Client: The target is a bacterial transcription activator effector binding domain-containing protein from Gammaproteobacteria: MELKTTHVGKVLTIERYLSIPEVGPESIVCCAKAYDTAKSLGLSIEGPWHFISFGIPRDTKTQFQVKFCLPVSGTSNELQSQDIKFEFLGPFYCASRNFQGNLNQLFELGYKPLVEEINNLNSTYTGESREVYHAWEGPESESNIVEIQFGLFRE

The starting nanobody, numbered sequentially along its chain, is: EVQLVESGGGLVQAGGSLRLSCAASGFTISGQLATWYRQAPGKEREWVAAILPDGNLDYADSVKGRFTISRDNSKNTVYLQMNSLKPEDTAVYYCNVQPAGFGPGGLDYWGQGTQVTVSS

Predicted structure:
């Protein structure tokens, strides 16, 4: 576990309200749209995908806010889409854990250990969490590098 | 190779019980989202019950109180205990498993299904 403040900056964002099972399939459409938009506007892609979730439920039907964020740079502020927008991701204080491997192992080797370590802290969750895909070659690849981040209030 | 194999289906009279099994091979069922779906002929696939990675349980209103989902990590198997069966429960039952993380494009596995037929 690492405690840190991240500084992502300018992103293209697509926001959805989805249930847990809907996020994976919808991400295909959203990532393609954000990538195509960045290319059509001549933006530089500056970092990995950030999937940002707010208030993940403990059921499979409740919808929660998910943002599919692509870090970009460039001077364009002109979007013709009602569905995608620029956003600035400011400082984010979080507990972080990197995971390498197949997505099937992400809960047992990523989420579960991180939550157990956070429970040993005197800290309060903000409700924001992020998956950051530093390396992504498909869900079954053993070469994926996914960083899990849970937002925390400072002291 | 990853596989999910459903079993335990069959013909049963209304009011009866069946226990479905979903046996996983090629990965561990622990820490996954496991879901039972069903599909009657000519209808869309319907969500029935789920067990979340942390063990929390979730049911469709139509089966709540009659069906129980469970997981046995030592046998790498998810179960659906179906009691007080009705003719409306007649369908092919499918097991679906997906990881807790989202990942671009997602990941899920489906079984081939097991038929449940409830006679009146």
């Amino acid at each position: 576990m690492e405690l840190k403040t991240t500084h992502v900056g300018k992103v293209l964002t697509i926001e959805r309200y989805l249930s847990i099972p809907e996020v994976g399939p919808e991400s295909i459409v959203c990532c393609a749209k954000a990538y195509d938009t960045a290319k059509s506007l001549g933006l530089s892609i500056e970092g990995p995908w950030h999937f940002i979730s707010f208030g993940i439920p403990r059921d499979t039907k409740t919808q929660f806010q998910v943002k599919f964020c692509l870090p970009v740079s460039g001077t364009s502020n002109e979007l013709q889409s009602q569905d995608i927008k620029f956003e600035f991701l400011g400082p984010f204080y979080c507990a972080s854990r990197n995971f390498q491997g197949n997505l099937n192992q992400l809960f047992e080797l990523g989420y579960k250990p991180l939550v157990e370590e956070i429970n040993n802290l005197n800290s309060t969750y903000t409700g924001e969490s992020r998956e950051v895909y530093h390396a992504w070659e498909g869900p079954e690849s053993e070469s994926n590098i996914v960083e899990i981040q849970f937002g925390l209030f400072r002291e | 190779e990853v596989q999910l194999v459903e079993s335990g289906g069959g013909l049963v009279q209304a009011g009866g019980s069946l226990r479905l099994s979903c046996a996983a091979s090629g990965f561990t069922i622990s820490g996954q989202l496991a879901t039972w779906y069903r599909q009657a002929p000519g209808k869309e696939r319907e969500w029935v019950a789920a067990i979340l990675p942390d063990g929390n349980l979730d049911y469709a209103d139509s089966v709540k109180g009659r069906f129980t989902i469970s997981r046995d990590n030592s046998k790498n198997t998810v179960y659906l205990q179906m009691n007080s069966l009705k003719p409306e429960d007649t369908a092919v039952y499918y097991c679906n498993v997906q990881p807790a993380g989202f990942g671009p494009g997602g990941l899920d596995y489906w079984g081939q299904g097991t038929q449940v037929t409830v006679s009146s």

Consultant: Nothing here is measured in a lab, so every structure and every outcome is a computed prediction.

Client: What does G101K do? That CDR3 glycine only grazes the target's L103, L106, Y111 and E131.

Consultant: Predicted affinity is far lower, and the starting design remains the incumbent. The variant has no reliable placement on the target. Glycine probably fits a tight, largely hydrophobic spot that cannot take a long, charged side chain, even with the target's E131 nearby.

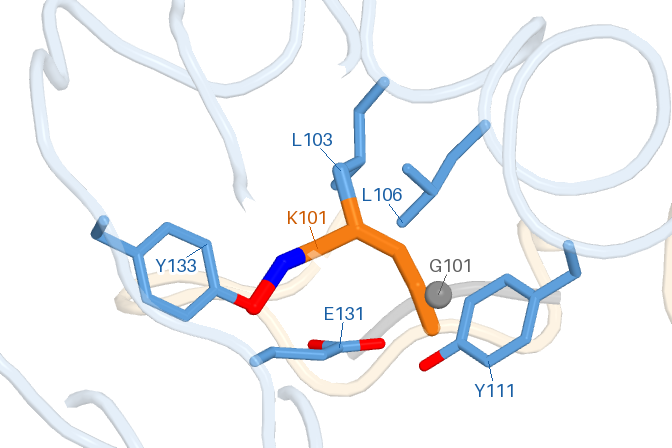
G101K beside the target's L103, L106, Y111, E131 and Y133, with the old side chain gray, the new one orange and target residues blue. Here and below, any dashes link polar atoms that lie close in one sampled model; a bond that most other predictions lack is treated as absent in the text.

Client: And G103I, in the same loop? The glycine's backbone hydrogen-bonds to the target's Y133.

Consultant: The calculation strongly disfavors it and settles on no dependable complex. Isoleucine branches close to the backbone, so it may crowd the site or prevent the loop shape that makes this bond.

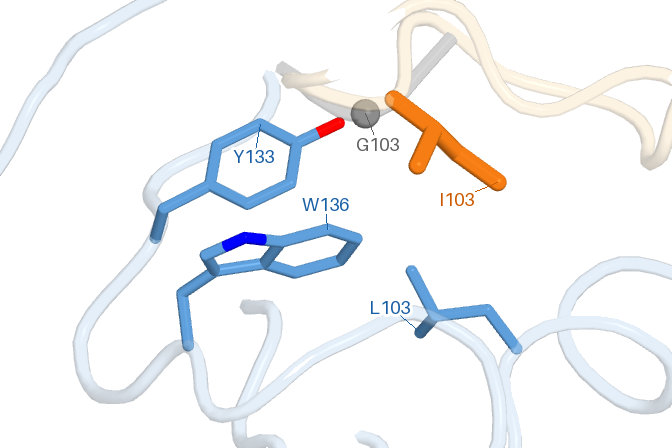
G103I with the target's L103, Y133 and W136.

Client: What about P104I? This CDR3 proline rests against the target's aromatic F51, Y133 and W136.

Consultant: It scores level with the incumbent and is not kept. Isoleucine retains those neighbors and reaches the target's W49, while the binder's F102 gains contact with the target's E131. Apparently the proline ring is dispensable, and more hydrophobic contact here buys little.

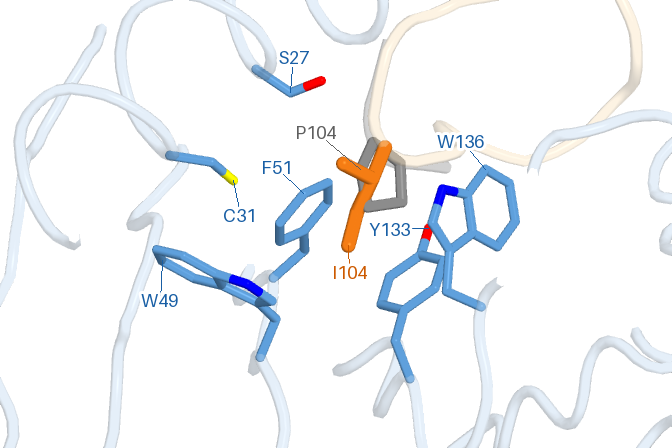
P104I among the target's S27, C31, W49, F51, Y133 and W136.

Client: How does Y109V fare? The tyrosine, in CDR3, hydrogen-bonds to the target's E140.

Consultant: It falls far below the incumbent, with no trustworthy arrangement to inspect. Valine has neither the hydroxyl nor the reach for that bond. The aromatic ring may also support the loop, and this swap cannot separate those roles.

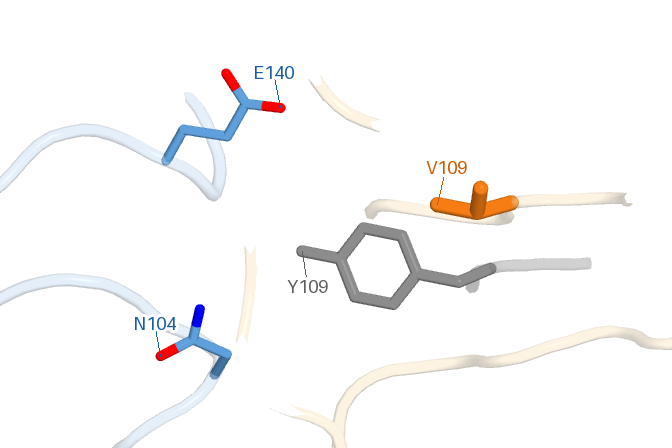
Y109V with the target's N104 and E140.

Client: In CDR2, L52 lies along the target's R58, D59 and T60. What happens with L52R?

Consultant: Predicted affinity drops sharply, and the binder's position becomes uncertain. Leucine's compact shape probably suits this target loop. Arginine is longer and would bring a positive charge near the target's R58.

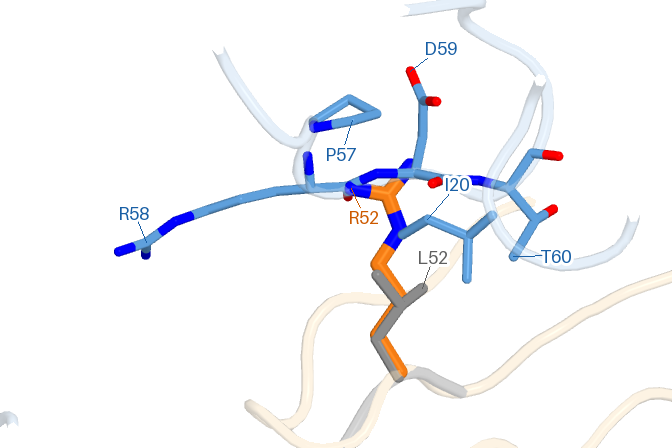
L52R, with the variant laid onto the earlier design's pose, beside the target's I20, P57, R58, D59 and T60.

Client: What of D58Y, also in CDR2? The aspartate hydrogen-bonds to both the side chain and backbone of the target's T60 and forms a salt bridge with its K61, but touches the like-charged D59.

Consultant: This is heavily disfavored, and no credible complex emerges. Tyrosine removes the possible repulsion, but also the carboxylate that serves T60 and K61. Those polar bonds seem to be worth much more than the repulsion costs.

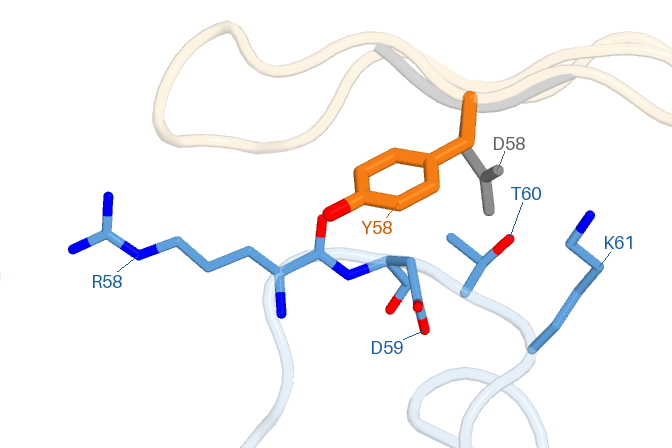
D58Y, with the variant superimposed on the earlier design's pose, next to the target's R58, D59, T60 and K61.

Client: In CDR1, S30 hydrogen-bonds to the target's E108. What does S30Q change?

Consultant: Predicted affinity is essentially unchanged, so serine stays. Glutamine keeps the bond and also leans against E108, while the binder's P99 loses contact with the target's N104. Either neutral hydrogen-bond donor seems adequate.

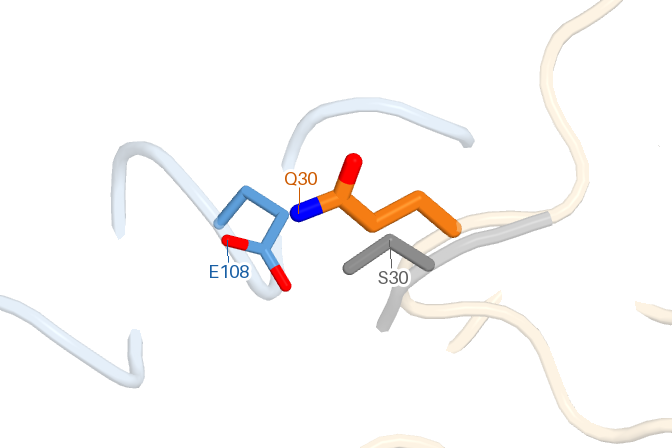
S30Q with the target's E108.

Client: And L33K? That CDR1 leucine sits against the target's P21 and T60.

Consultant: The variant scores far below the incumbent and cannot be placed with confidence. Neither neighbor offers a negative charge, so lysine likely trades a hydrophobic contact for a partly buried charge without a partner.

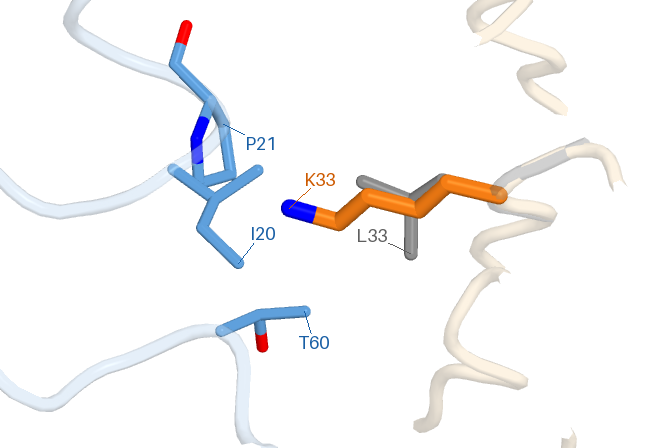
L33K, with the variant overlaid on the earlier design's pose, near the target's I20, P21 and T60.

Client: What about D54W in CDR2? The aspartate forms a salt bridge with the target's R58.

Consultant: Predicted affinity is higher, and this variant becomes the incumbent. Tryptophan lies against the target's F107, Y111, K112 and V115, a helical surface that the aspartate did not use. The salt bridge goes, as do hydrogen bonds from the binder's W47 to the target's T60 and from the binder's N56 to the target's R58 backbone. Covering that mostly hydrophobic patch with a broad ring probably outweighs these losses.

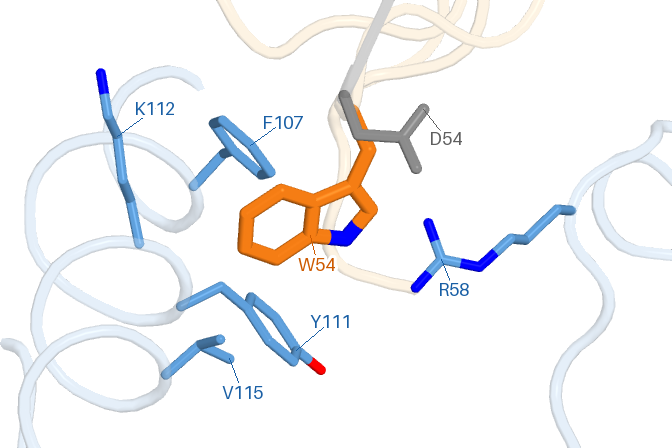
D54W with the target's R58, F107, Y111, K112 and V115.

Client: With W54 in place, how does D58Y do? The aspartate still bonds to the target's T60 and K61, close to its D59.

Consultant: Again the calculation is strongly against it, with no convincing placement. The tryptophan evidently cannot make up for losing this polar anchor.

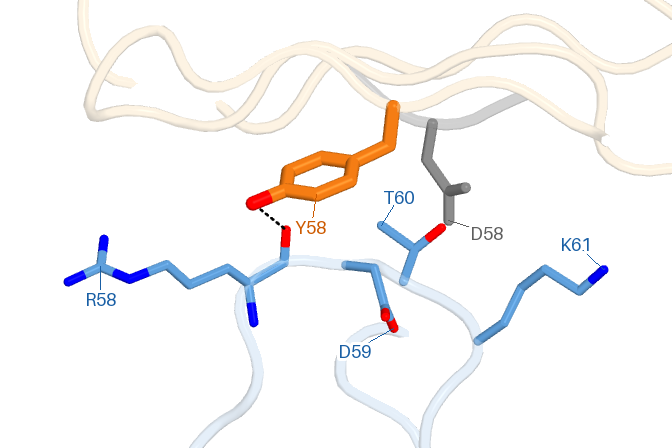
D58Y beside the target's R58, D59, T60 and K61.

Client: G106 in CDR3 only brushes the target's G24, S27 and P139. What does G106D do?

Consultant: It scores below the incumbent. Aspartate contacts the target's P25, and the binder's F102 picks up the target's I20 and E131. However, the backbone of the binder's G105 loses its hydrogen bond to the target's S27. The new side chain may displace the loop while finding no partner for its charge.

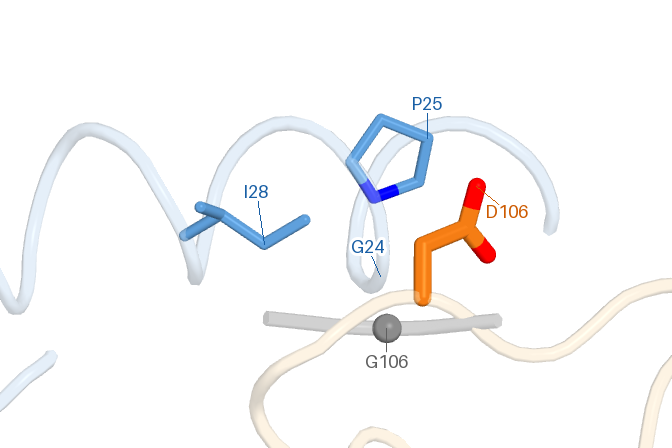
G106D with the target's G24, P25 and I28.

Client: What about P104N? In the incumbent, the proline touches the target's F51, Y133 and W136, and its backbone hydrogen-bonds to W136.

Consultant: The calculation favors it, so N104 joins W54 in a new incumbent. Asparagine leaves the aromatic cluster and only skims the target's G24, P25, L103 and P139. The binder's F102 gains contact with the target's S53 and F64, plus a backbone hydrogen bond to S27, which the binder's G103 gives up. The binder's L33 and A100 lose the target's P21 and F107, respectively.

Asparagine's own contacts do not explain the gain. Since isoleucine stays in the cluster to no benefit, a polar residue may help by letting the loop reseat.

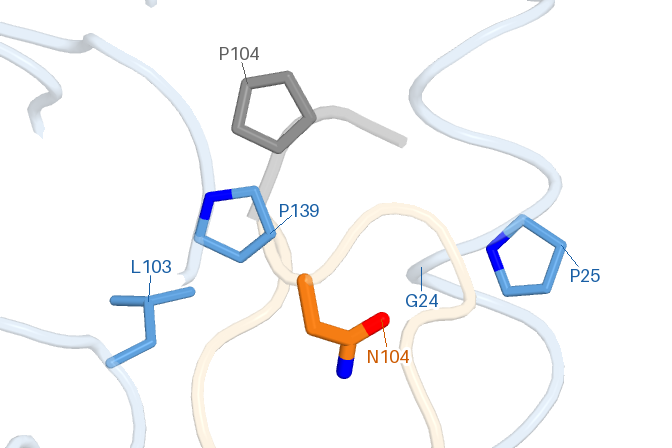
P104N, with the old binder laid onto the new pose, alongside the target's G24, P25, L103 and P139.

Client: Back in CDR2, N56 rests against the target's R58. What comes of N56D?

Consultant: This scores above the incumbent and replaces it, carrying W54 and N104 along. Aspartate keeps the contact and adds a salt bridge to R58, although the binder's F102 loses its new links to the target's S27 and S53. The likely benefit is charge pairing with almost no change in size: the arginine regains the acidic partner it lost with D54W.

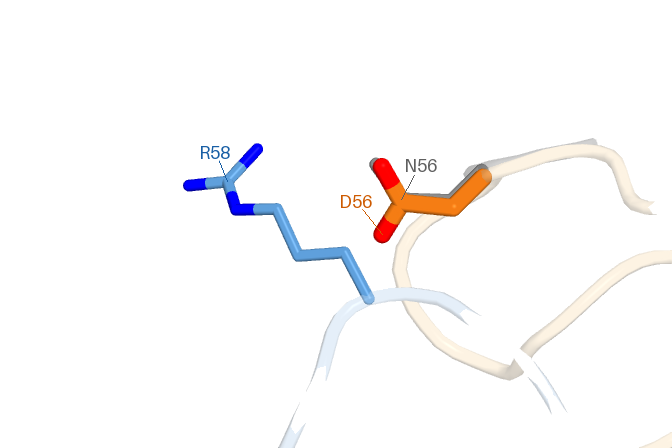
N56D with the target's R58.

Client: And L107F? This CDR3 leucine contacts the target's P139 and E140.

Consultant: The calculation sees little difference, so leucine is retained. Phenylalanine touches the same residues. The binder's Y109 gains a hydrogen bond to the target's N104, while the binder's Q32 loses its close packing there. The site appears to accept either hydrophobic side chain without rewarding the larger one.

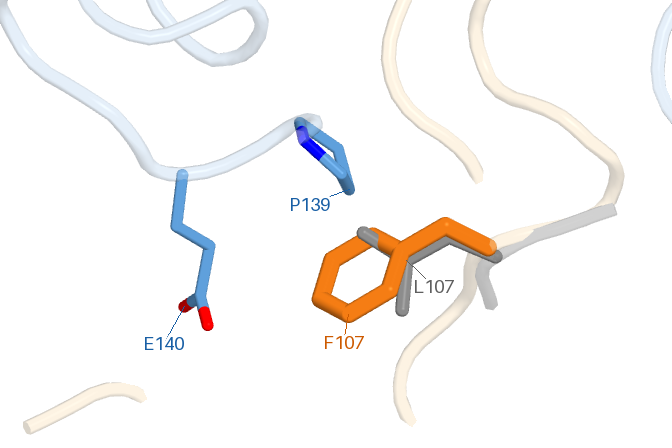
L107F against the target's P139 and E140.

Client: What does L52M do, where leucine still lines the target's R58, D59 and T60?

Consultant: Predicted affinity is lower, so the incumbent holds. Methionine keeps D59 and T60 but loses R58. The binder's W54 now touches that arginine and lets go of the target's Y111 and V115. With arginine also disfavored at position 52, leucine's branched shape seems to matter beyond simple hydrophobicity, perhaps by helping to position the tryptophan.

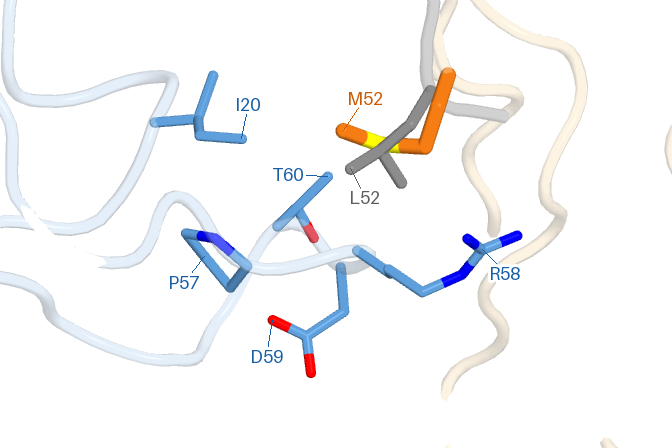
L52M beside the target's I20, P57, R58, D59 and T60.

Client: How about S30R? The serine now both touches and hydrogen-bonds to the target's E108.

Consultant: The variant comes in below the incumbent. Arginine stays against E108 and forms a salt bridge, so the contacts do not explain the decline. The target's nearby K112, or the cost of ordering a long side chain, might offset the pairing. Neutral glutamine, by comparison, is tolerated in the starting design.

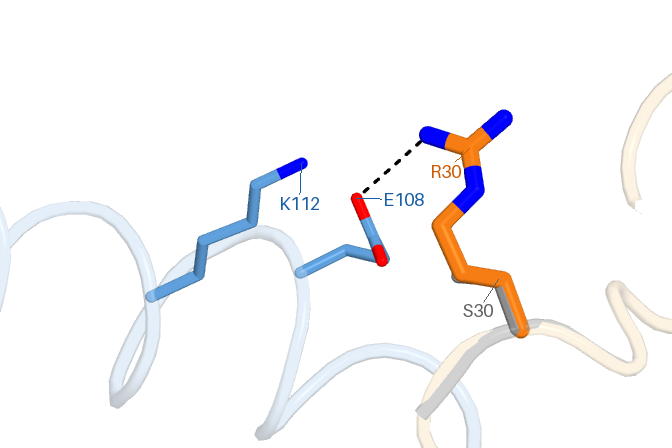
S30R with the target's E108 and K112.

Client: P53 in CDR2 lies against the target's F107. What happens with P53D?

Consultant: It is disfavored, and proline stays. Aspartate loses F107 and sits near the target's like-charged E108. The binder's W54 slips off the target's Y111 and V115, and the binder's D58 loses its salt bridge to the target's K61. In exchange, the binder's D56 gains a backbone hydrogen bond with the target's R58, and the binder's F102 recovers the target's S27 and S53. Proline probably supplies both a nonpolar contact and a rigid turn that aims the tryptophan.

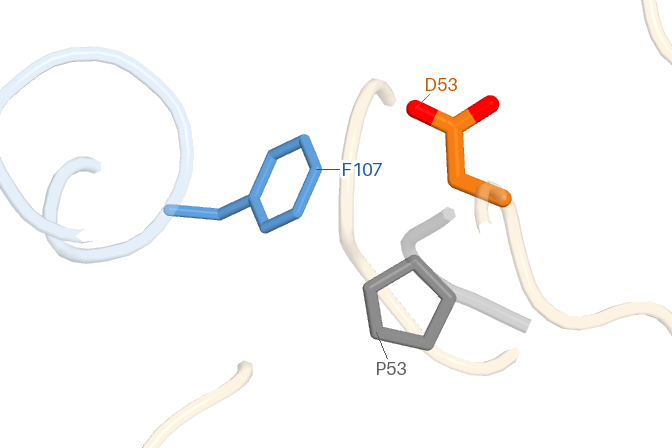
P53D with the target's F107.

Client: And D58Y alongside W54, D56 and N104? The aspartate retains its bonds to the target's T60 and K61, with D59 nearby.

Consultant: Predicted affinity is far lower, and the incumbent stands. This time contacts can be seen: tyrosine rests on the target's D59 and K61, without the hydrogen bonds or salt bridge. The binder's P99 also regains the target's N104. Mere contact appears a poor substitute for the carboxylate's bonds.

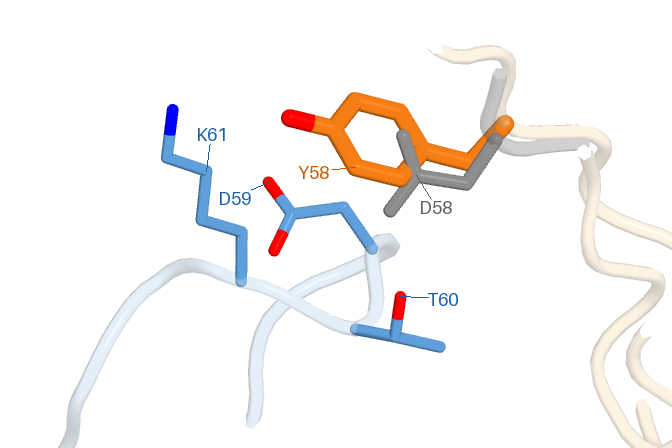
D58Y with the target's D59, T60 and K61.

Client: Which design is best overall?

Consultant: The one carrying D54W, N56D and P104N. It scores far above the start, and its interface is predicted with confidence. Its sequence is: EVQLVESGGGLVQAGGSLRLSCAASGFTISGQLATWYRQAPGKEREWVAAILPWGDLDYADSVKGRFTISRDNSKNTVYLQMNSLKPEDTAVYYCNVQPAGFGNGGLDYWGQGTQVTVSS

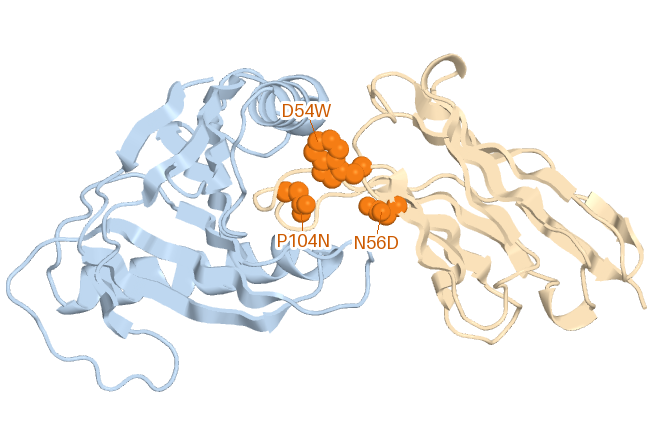
The whole final complex, with the target pale blue, the binder pale orange and the side chains that differ from the start as orange spheres.

Client: So what does this target want from a binder?

Consultant: In CDR2, the predictions favor a hydrophobic face paired with well-placed acids. The binder's P53 and W54 cover the target's helical patch around F107, and L52 fits against its R58 to T60 loop. The binder's D56 pairs with the target's R58, and the binder's D58 with its T60 and K61.

In CDR3, they favor glycines at 101, 103 and 106, asparagine at 104, leucine or phenylalanine at 107, and Y109 bonding to the target's E140. The binder's F102 nestles among the target's V23, F51, I56 and F64, though no swap tests it. In CDR1, they favor leucine at 33 and a neutral donor at 30 for the target's E108.

They disfavor lysine at 33, arginine at 30 or 52, methionine at 52, aspartate at 53, tyrosine at 58, valine at 109, and bulky or charged replacements for those glycines. An opposite charge nearby is not enough to justify a swap: the added salt bridge is favored at 56, where the side chain keeps its size, and disfavored at 30, where it grows.